# Substitutions in a nanobody against a Gordonia DUF4189 protein

Let us begin with the surface our binder covers. It is a patch of strands and loops on a DUF4189 domain-containing protein from Gordonia, where tryptophans, a tyrosine and a proline lie among polar side chains and accessible backbone.

Here is the target: MSMKRLIASVGIAAGLITTGAVAPTTPTADAAGTWGAIAWAYNGRAAGGYGSSTPGPAIREAKRRCGPQCGYFTFHDSCGAIAYQFSYGYNERRTRIARVWGYPSHRSARQAARNRLGWVTRVNSVCSWG

And here is our starting nanobody: QVQLQESGGGLVQAGGSLRLSCVASGRSISTNTMVWFRQAPGKERKFVAAILGSDTSYAESVKGRFTISRDNAKNTVHLQMNSLKPEDTAVYYCHSLDPASRAAYWGKGTQVTVSS

Modelled complex:
């Protein structure tokens, strides 16, 4: 049998937006979790949403606060963070961004995002539960 | 594949203590984020406590009263609940999330009832 998969992993953990295999559609006593989202823009604007039983409301709140043109990522039953590193060259700002999720606390999510960049200008975190 | 089984729930008077356990089978949970949630009747599921490695976090309503811990050798997570209040009455669920693969699992829950 052939193996035709080529895994090109990126160093940032934010490759996939959702873990759909584990998030059932309608909340029940044994299935429901909570969702969080971080909306973000390249200029450093970021905002969060949380506390919803599906990803949609968390995304909408994050984007309402960030702006409609903001990108976003989601996570469930955990904390996520985004960190920015702005550095300045001769004529331009250079921007590096780290996005992480799956952490048990604001502190650990922020630290993981910082660790990706070494030093940061901004960091924000959201836990799906607040 | 991970299966989670909670135990240790029951009826207890206010001010009392319970220790919940969540035993995982199938795979090791040592690198997973483990979370306790609770759900009172007619209410949404609420975060209680989480652990990954030595990092822990707690809902404000349980800080100082509840302690999450893990025993990797037994593939088990515990929730020590002290100074219980009637407001702590709920079904308590164990949840496992692998941050790398994003695989996530829920236990079936264990009932905790705190009487006045």
């Amino acid at each position: 049998m052939s193996m035709k998969r080529l895994i090109a992993s990126v160093g940032i953990a934010a490759g996939l937006i959702t873990t759909g295999a584990v998030a059932p559609t309608t909340p029940t006593a044994d299935a429901a979790g909570t969702w969080g989202a971080i909306a973000w823009a390249y200029n450093g604007r970021a905002a969060g949403g949380y506390g919803s039983s599906t990803p949609g409301p968390a995304i909408r709140e994050a984007k309402r606060r960030c702006g409609p043109q903001c990108g976003y990522f989601t996570f469930h039953d955990s904390c996520g963070a985004i960190a920015y590193q702005f550095s300045y060259g001769y004529n331009e700002r250079r921007t590096r961004i780290a996005r992480v999720w799956g952490y048990p606390s604001h502190r650990s999510a922020r630290q993981a995002a910082r660790n990706r960049l070494g030093w940061v200008t901004r960091v924000n975190s959201v836990c799906s539960w607040g | 594949q991970v299966q989670l089984q909670e135990s240790g729930g029951g009826l207890v008077q206010a001010g009392g203590s319970l220790r919940l356990s969540c035993v995982a089978s199938g795979r090791s949970i040592s690198t997973n984020t483990m979370v306790w949630f609770r759900q009172a009747p007619g209410k949404e599921r609420k975060f209680v406590a989480a652990i990954l490695g030595s990092d822990t976090s707690y809902a404000e309503s349980v800080k100082g009263r509840f302690t999450i811990s893990r025993d990797n050798a037994k593939n088990t997570v515990h929730l020590q609940m002290n100074s219980l209040k009637p407001e702590d009455t709920a079904v308590y669920y164990c949840h496992s999330l692998d941050p790398a693969s994003r695989a996530a699992y829920w236990g079936k829950g264990t009932q905790v009832t705190v009487s006045s």

Every structure and outcome we discuss is computed rather than measured, from comparisons of predicted interfaces. Numbering runs sequentially along each chain, without an antibody scheme. Each candidate is built on the best design so far, which I call the reference, and judged against it.

## Pro99 to Lys and Arg102 to Thr

Introduced into the binder, Pro99 to Lys and Arg102 to Thr compromise the predicted affinity. Both sit in CDR3, where the proline grazes target Trp101 and Gly102 and the arginine rests against that tryptophan. The candidate has no reliable pose, so we cannot follow the new side chains or blame either alone.

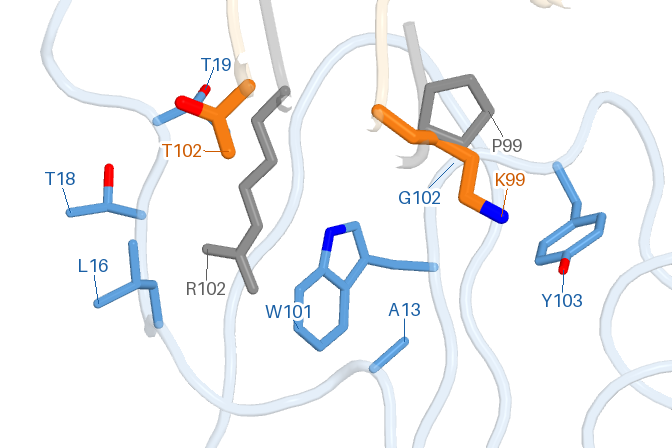
Pro99 to Lys and Arg102 to Thr near target Trp101, Gly102 and Tyr103, with old side chains gray, new ones orange and target residues blue. The close-ups each come from a single predicted structure, whose polar contacts are dashed; the description keeps to bonds found in a majority of the models.

## Thr33 to Ser

For the Thr33 to Ser variant, computed affinity declines sharply. This CDR1 threonine hydrogen-bonds to the backbone of target Gly102 and leans on target Pro104. Serine keeps the hydroxyl but lacks the methyl, which suggests that nonpolar contact matters here, although its placement is uncertain.

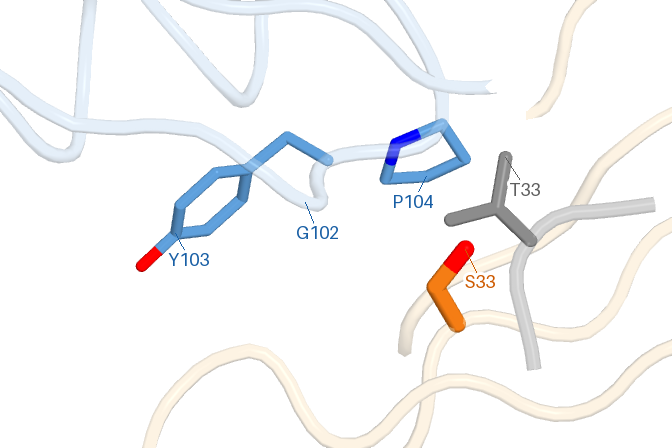
Thr33 to Ser beside target Gly102, Tyr103 and Pro104.

## Ser57 to Ala

Next is Ser57 to Ala; relative to the reference, predicted binding deteriorates. This CDR2 serine hydrogen-bonds to the backbone of target Pro104 and touches target Ser105. We get no dependable pose, but alanine's side chain cannot make that bond, which may explain the loss.

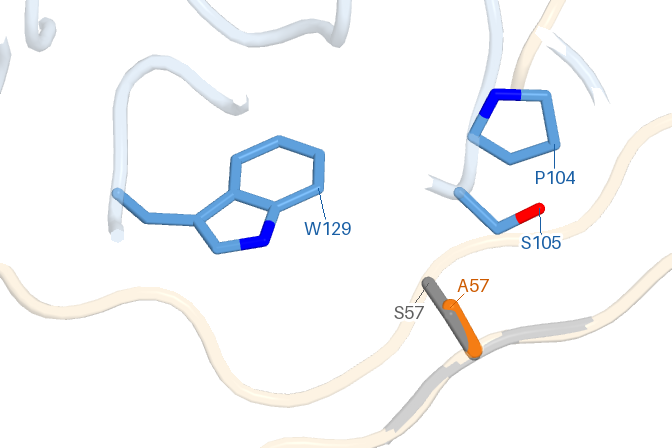
Ser57 to Ala beside target Pro104, Ser105 and Trp129.

## Leu52 to Met

Leu52 to Met is likely a setback for predicted binding. The CDR2 leucine lies against target Tyr103 and Pro104. Methionine is also nonpolar, but it is unbranched and more flexible. Perhaps shape matters against these rings, though the candidate's pose is too uncertain to tell.

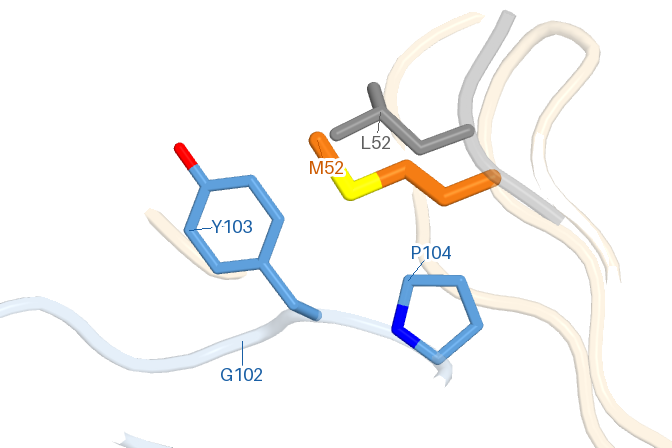
Leu52 to Met beside target Gly102, Tyr103 and Pro104.

## Ser57 to Arg and Arg102 to Lys

With Ser57 to Arg and Arg102 to Lys, modelled affinity seems far lower than the reference's. One substitution removes the hydroxyl that bonds to target Pro104, and the other replaces the arginine lying on target Trp101. Charge is preserved at binder position 102, but without a settled pose we cannot separate the effects.

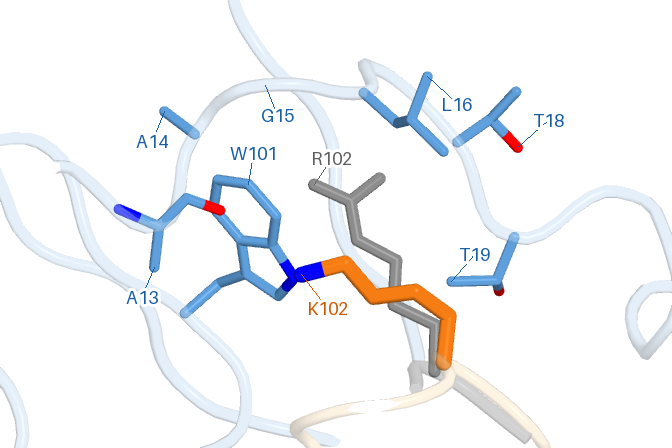
Arg102 to Lys near target Trp101, overlaid on the earlier pose.

## Asn32 to Tyr and Ala104 to Ser

The variant with Asn32 to Tyr and Ala104 to Ser is expected to bind more strongly than the reference. Position 32, in CDR1, makes no steady target contact before or after, and position 104, in CDR3, only brushes target His76 in both. The pose shifts, but the contacts do not explain the gain. We carry both substitutions forward.

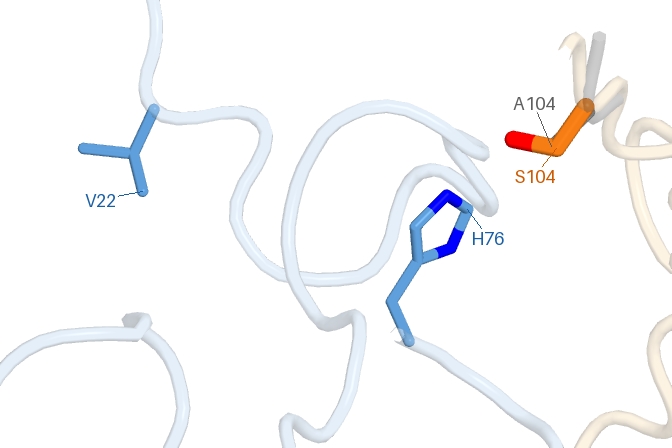
Ala104 to Ser with target Val22 and His76.

## Ala50 to Thr and Ser57 to His

Introduced into CDR2, Ala50 to Thr and Ser57 to His severely compromise predicted affinity. The alanine touches target Pro104 and Trp129, whereas threonine keeps only the proline. Histidine gives up the serine's bond to the target backbone and instead bonds to and rests on Trp129.

As the pose shifts, binder Phe47 moves from target Trp129 to Asp77, binder His95 loses its packing against that aspartate, and binder Pro99 reaches target Tyr103. The larger side chains may be displacing the binder from a better fit.

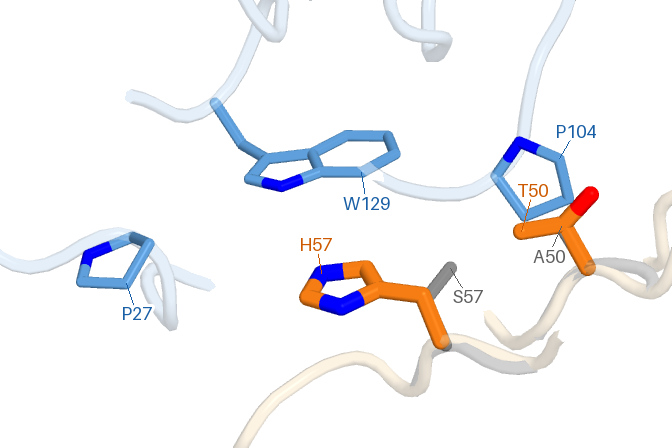
Ala50 to Thr and Ser57 to His near target Pro104 and Trp129.

## Ser104 to Gly

For the Ser104 to Gly variant, predicted affinity falls steeply. A faint contact with target His76 disappears and the binder shifts. That seems too little to explain so large an effect. Glycine's backbone freedom might loosen CDR3, but this is an inference.

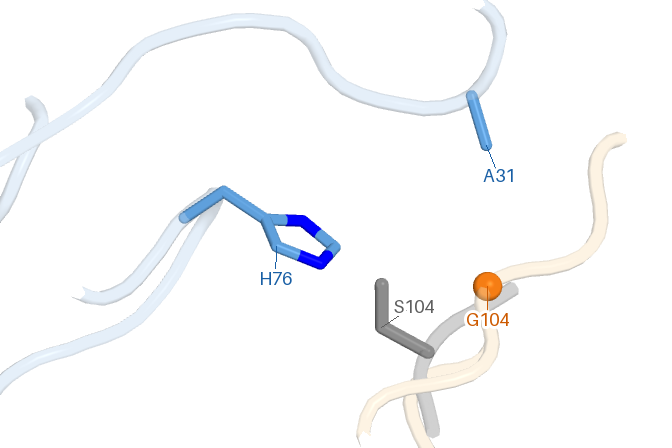
Ser104 to Gly with target Ala31 and His76.

## Thr33 to Leu

Now take Thr33 to Leu; relative to the reference, computed binding improves. The threonine touches target Gly102 and Pro104 and bonds to the glycine's backbone. Leucine gives up that bond but, in a shifted pose, touches both residues along with target Ser78 and Tyr103. Broader packing apparently outweighs the hydrogen bond, which fits the poor showing of the smaller serine. Leu33 joins the reference.

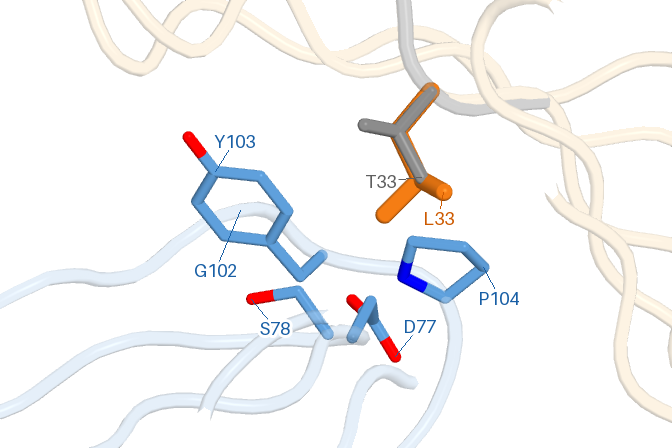
Thr33 to Leu among target Ser78, Gly102, Tyr103 and Pro104.

## Ser104 to Arg

Ser104 to Arg is likely a step back in modelled binding. Where serine only skims target His76, arginine lies against it and forms a hydrogen bond, and the pose moves. These added contacts do not explain the decline. Possibly accommodating a long, charged side chain costs more than they return.

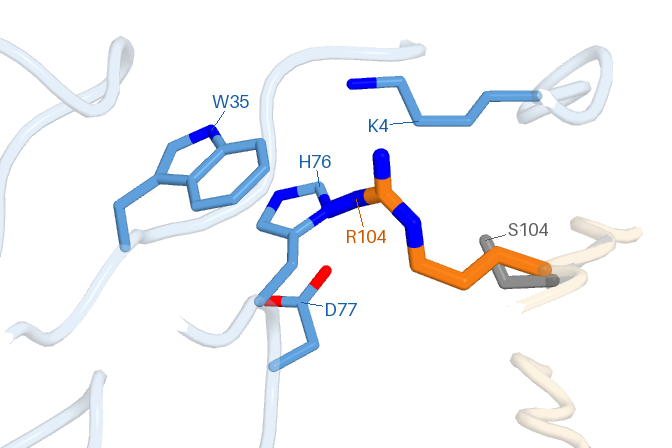
Ser104 to Arg near target Trp35, His76 and Asp77.

## Leu33 to Tyr and Leu97 to Gln

With Leu33 to Tyr and Leu97 to Gln, predicted affinity appears much lower than the reference's. Binder Leu33 fits against target Ser78 and Gly102 through Pro104, while Leu97, in CDR3, lightly touches target His76, Ser78 and Gly102. No convincing pose emerges. The ring's bulk or the added polarity could be responsible.

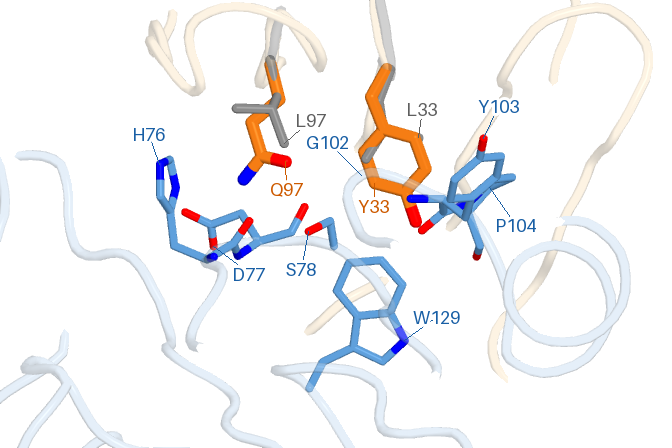
Leu33 to Tyr and Leu97 to Gln near target His76, Ser78, Gly102 and Pro104.

## Arg102 to Leu

The Arg102 to Leu variant is expected to bind far more weakly than the reference. At this stage the arginine only grazes target His76 and Trp101. In a shifted pose, leucine rests on the tryptophan and its backbone bonds to the histidine. Those contacts offer no clear reason for the loss, but this candidate does isolate a preference for arginine over leucine.

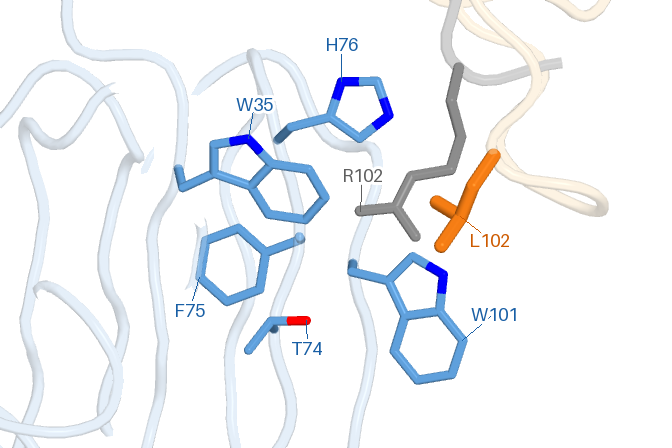
Arg102 to Leu near target Thr74, His76 and Trp101.

## Leu52 to Tyr and Asp55 to Asn

Introduced together, Leu52 to Tyr and Asp55 to Asn leave computed affinity badly compromised. The leucine lies on target Tyr103 and Pro104. The aspartate, which forms a salt bridge with target Arg107 in the starting design, now just touches target Ser108. This candidate adds bulk to CDR2 and removes a charge, and without a trustworthy pose either remains a suspect.

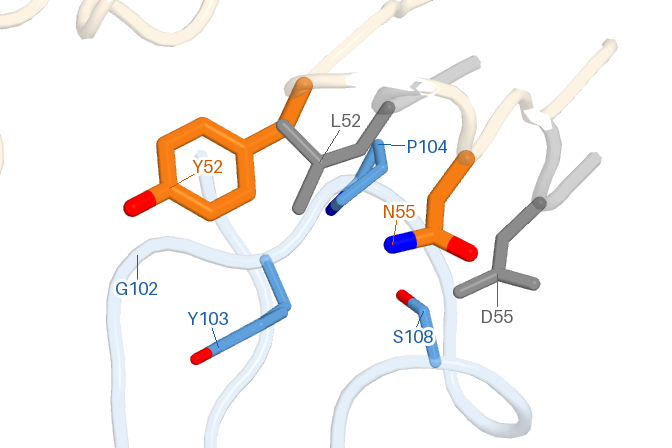
Leu52 to Tyr and Asp55 to Asn near target Tyr103, Pro104 and Ser108.

## Leu33 to Ser

For the Leu33 to Ser variant, modelled affinity drops a long way, and the binder cannot be placed reliably. Serine is probably too small and polar to replace leucine against target Ser78 and Gly102 through Pro104. This echoes what we see when serine replaces threonine here.

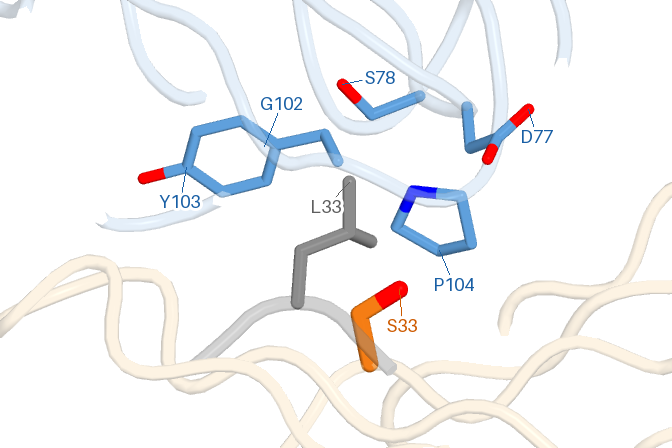
Leu33 to Ser among target Ser78, Gly102, Tyr103 and Pro104.

## Leu33 to Met and Ala50 to Leu

Consider Leu33 to Met with Ala50 to Leu; against the reference, predicted binding deteriorates greatly. Both original side chains touch target Pro104, and both replacements are longer and still nonpolar. Crowding around the proline is plausible, but the pose is unresolved and we cannot apportion the loss.

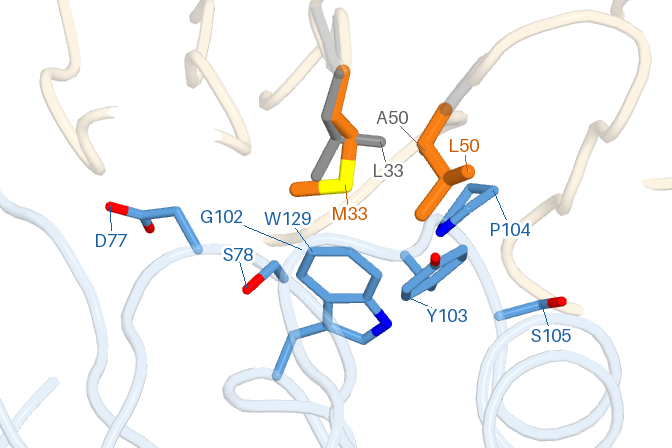
Leu33 to Met and Ala50 to Leu near target Ser78, Pro104 and Trp129.

## Leu33 to Phe and Leu52 to Tyr

Leu33 to Phe with Leu52 to Tyr is likely a major setback for computed binding. The two leucines share target Tyr103 and Pro104. A pair of rigid aromatic rings may not fit the same space, though we have no firm pose to confirm it.

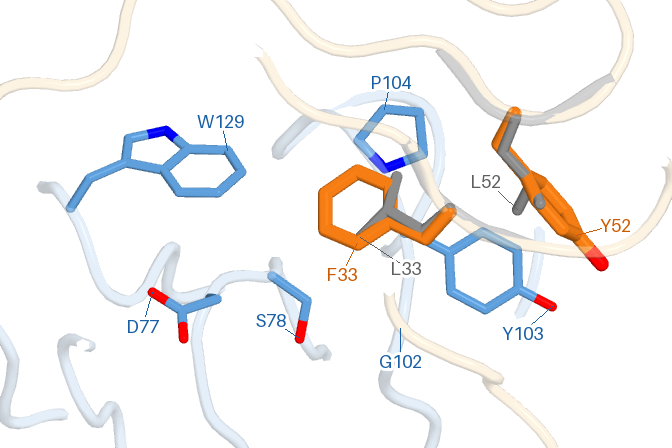
Leu33 to Phe and Leu52 to Tyr near target Gly102, Tyr103 and Pro104.

## Pro99 to Arg

The Pro99 to Arg variant's predicted affinity appears higher than the reference's. Proline scarcely reaches target Trp101 and Gly102. With a shift in pose, arginine lies along target Gly102 and Tyr103, hydrogen-bonding to the glycine's backbone and to the tyrosine. Its reach and multiple donors plausibly explain the gain. The earlier lysine here comes paired with the loss of binder Arg102, so it cannot tell us whether charge alone would do. We keep Arg99.

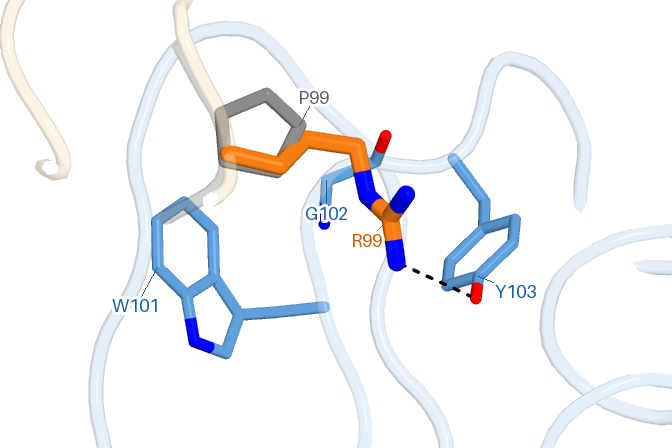
Pro99 to Arg beside target Trp101, Gly102 and Tyr103.

## The design with Tyr32, Leu33, Arg99 and Ser104

Our best design combines Asn32 to Tyr, Thr33 to Leu, Pro99 to Arg and Ala104 to Ser. It is predicted to bind far better than the start, and its interface is modelled with confidence.

Here is its sequence: QVQLQESGGGLVQAGGSLRLSCVASGRSISTYLMVWFRQAPGKERKFVAAILGSDTSYAESVKGRFTISRDNAKNTVHLQMNSLKPEDTAVYYCHSLDRASRASYWGKGTQVTVSS

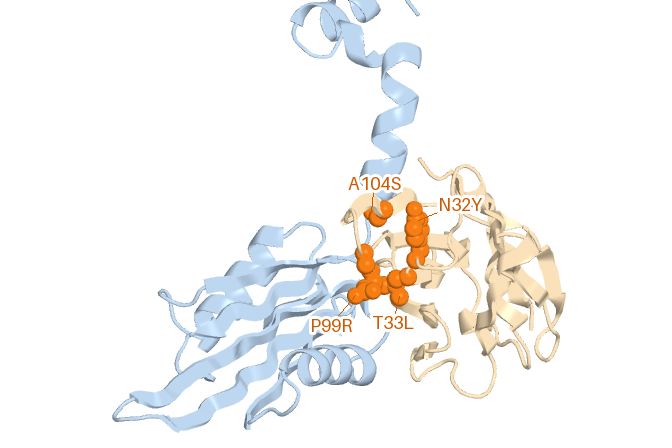
The whole final complex, with the target pale blue, the binder pale orange and side chains that differ from the start as orange spheres.

So what does this target want? The predictions favor a binder that closely covers target Gly102, Tyr103 and Pro104. That means branched, nonpolar leucines at binder positions 33 and 52, with a small alanine at 50. They also favor hydrogen bonds to the backbone at either end of that stretch, from binder Ser57 and Arg99.

Around this center, binder Leu97 and Arg102 cover target Trp101. Binder Val35, Phe37 and Phe47 meet target Trp129, while binder Phe37, His95 and Trp106 meet target Asp77, although no candidate tests these last two groups. Binder Tyr32 and Ser104 are favored as a pair, for reasons the contacts leave open.

In the binder, the predictions argue against serine at 33, methionine at 52, alanine at 57, leucine at 102, and glycine or arginine at 104. They also disfavor aromatic rings at 33 and 52 and larger side chains at 50 and 57, though that evidence comes only from paired substitutions.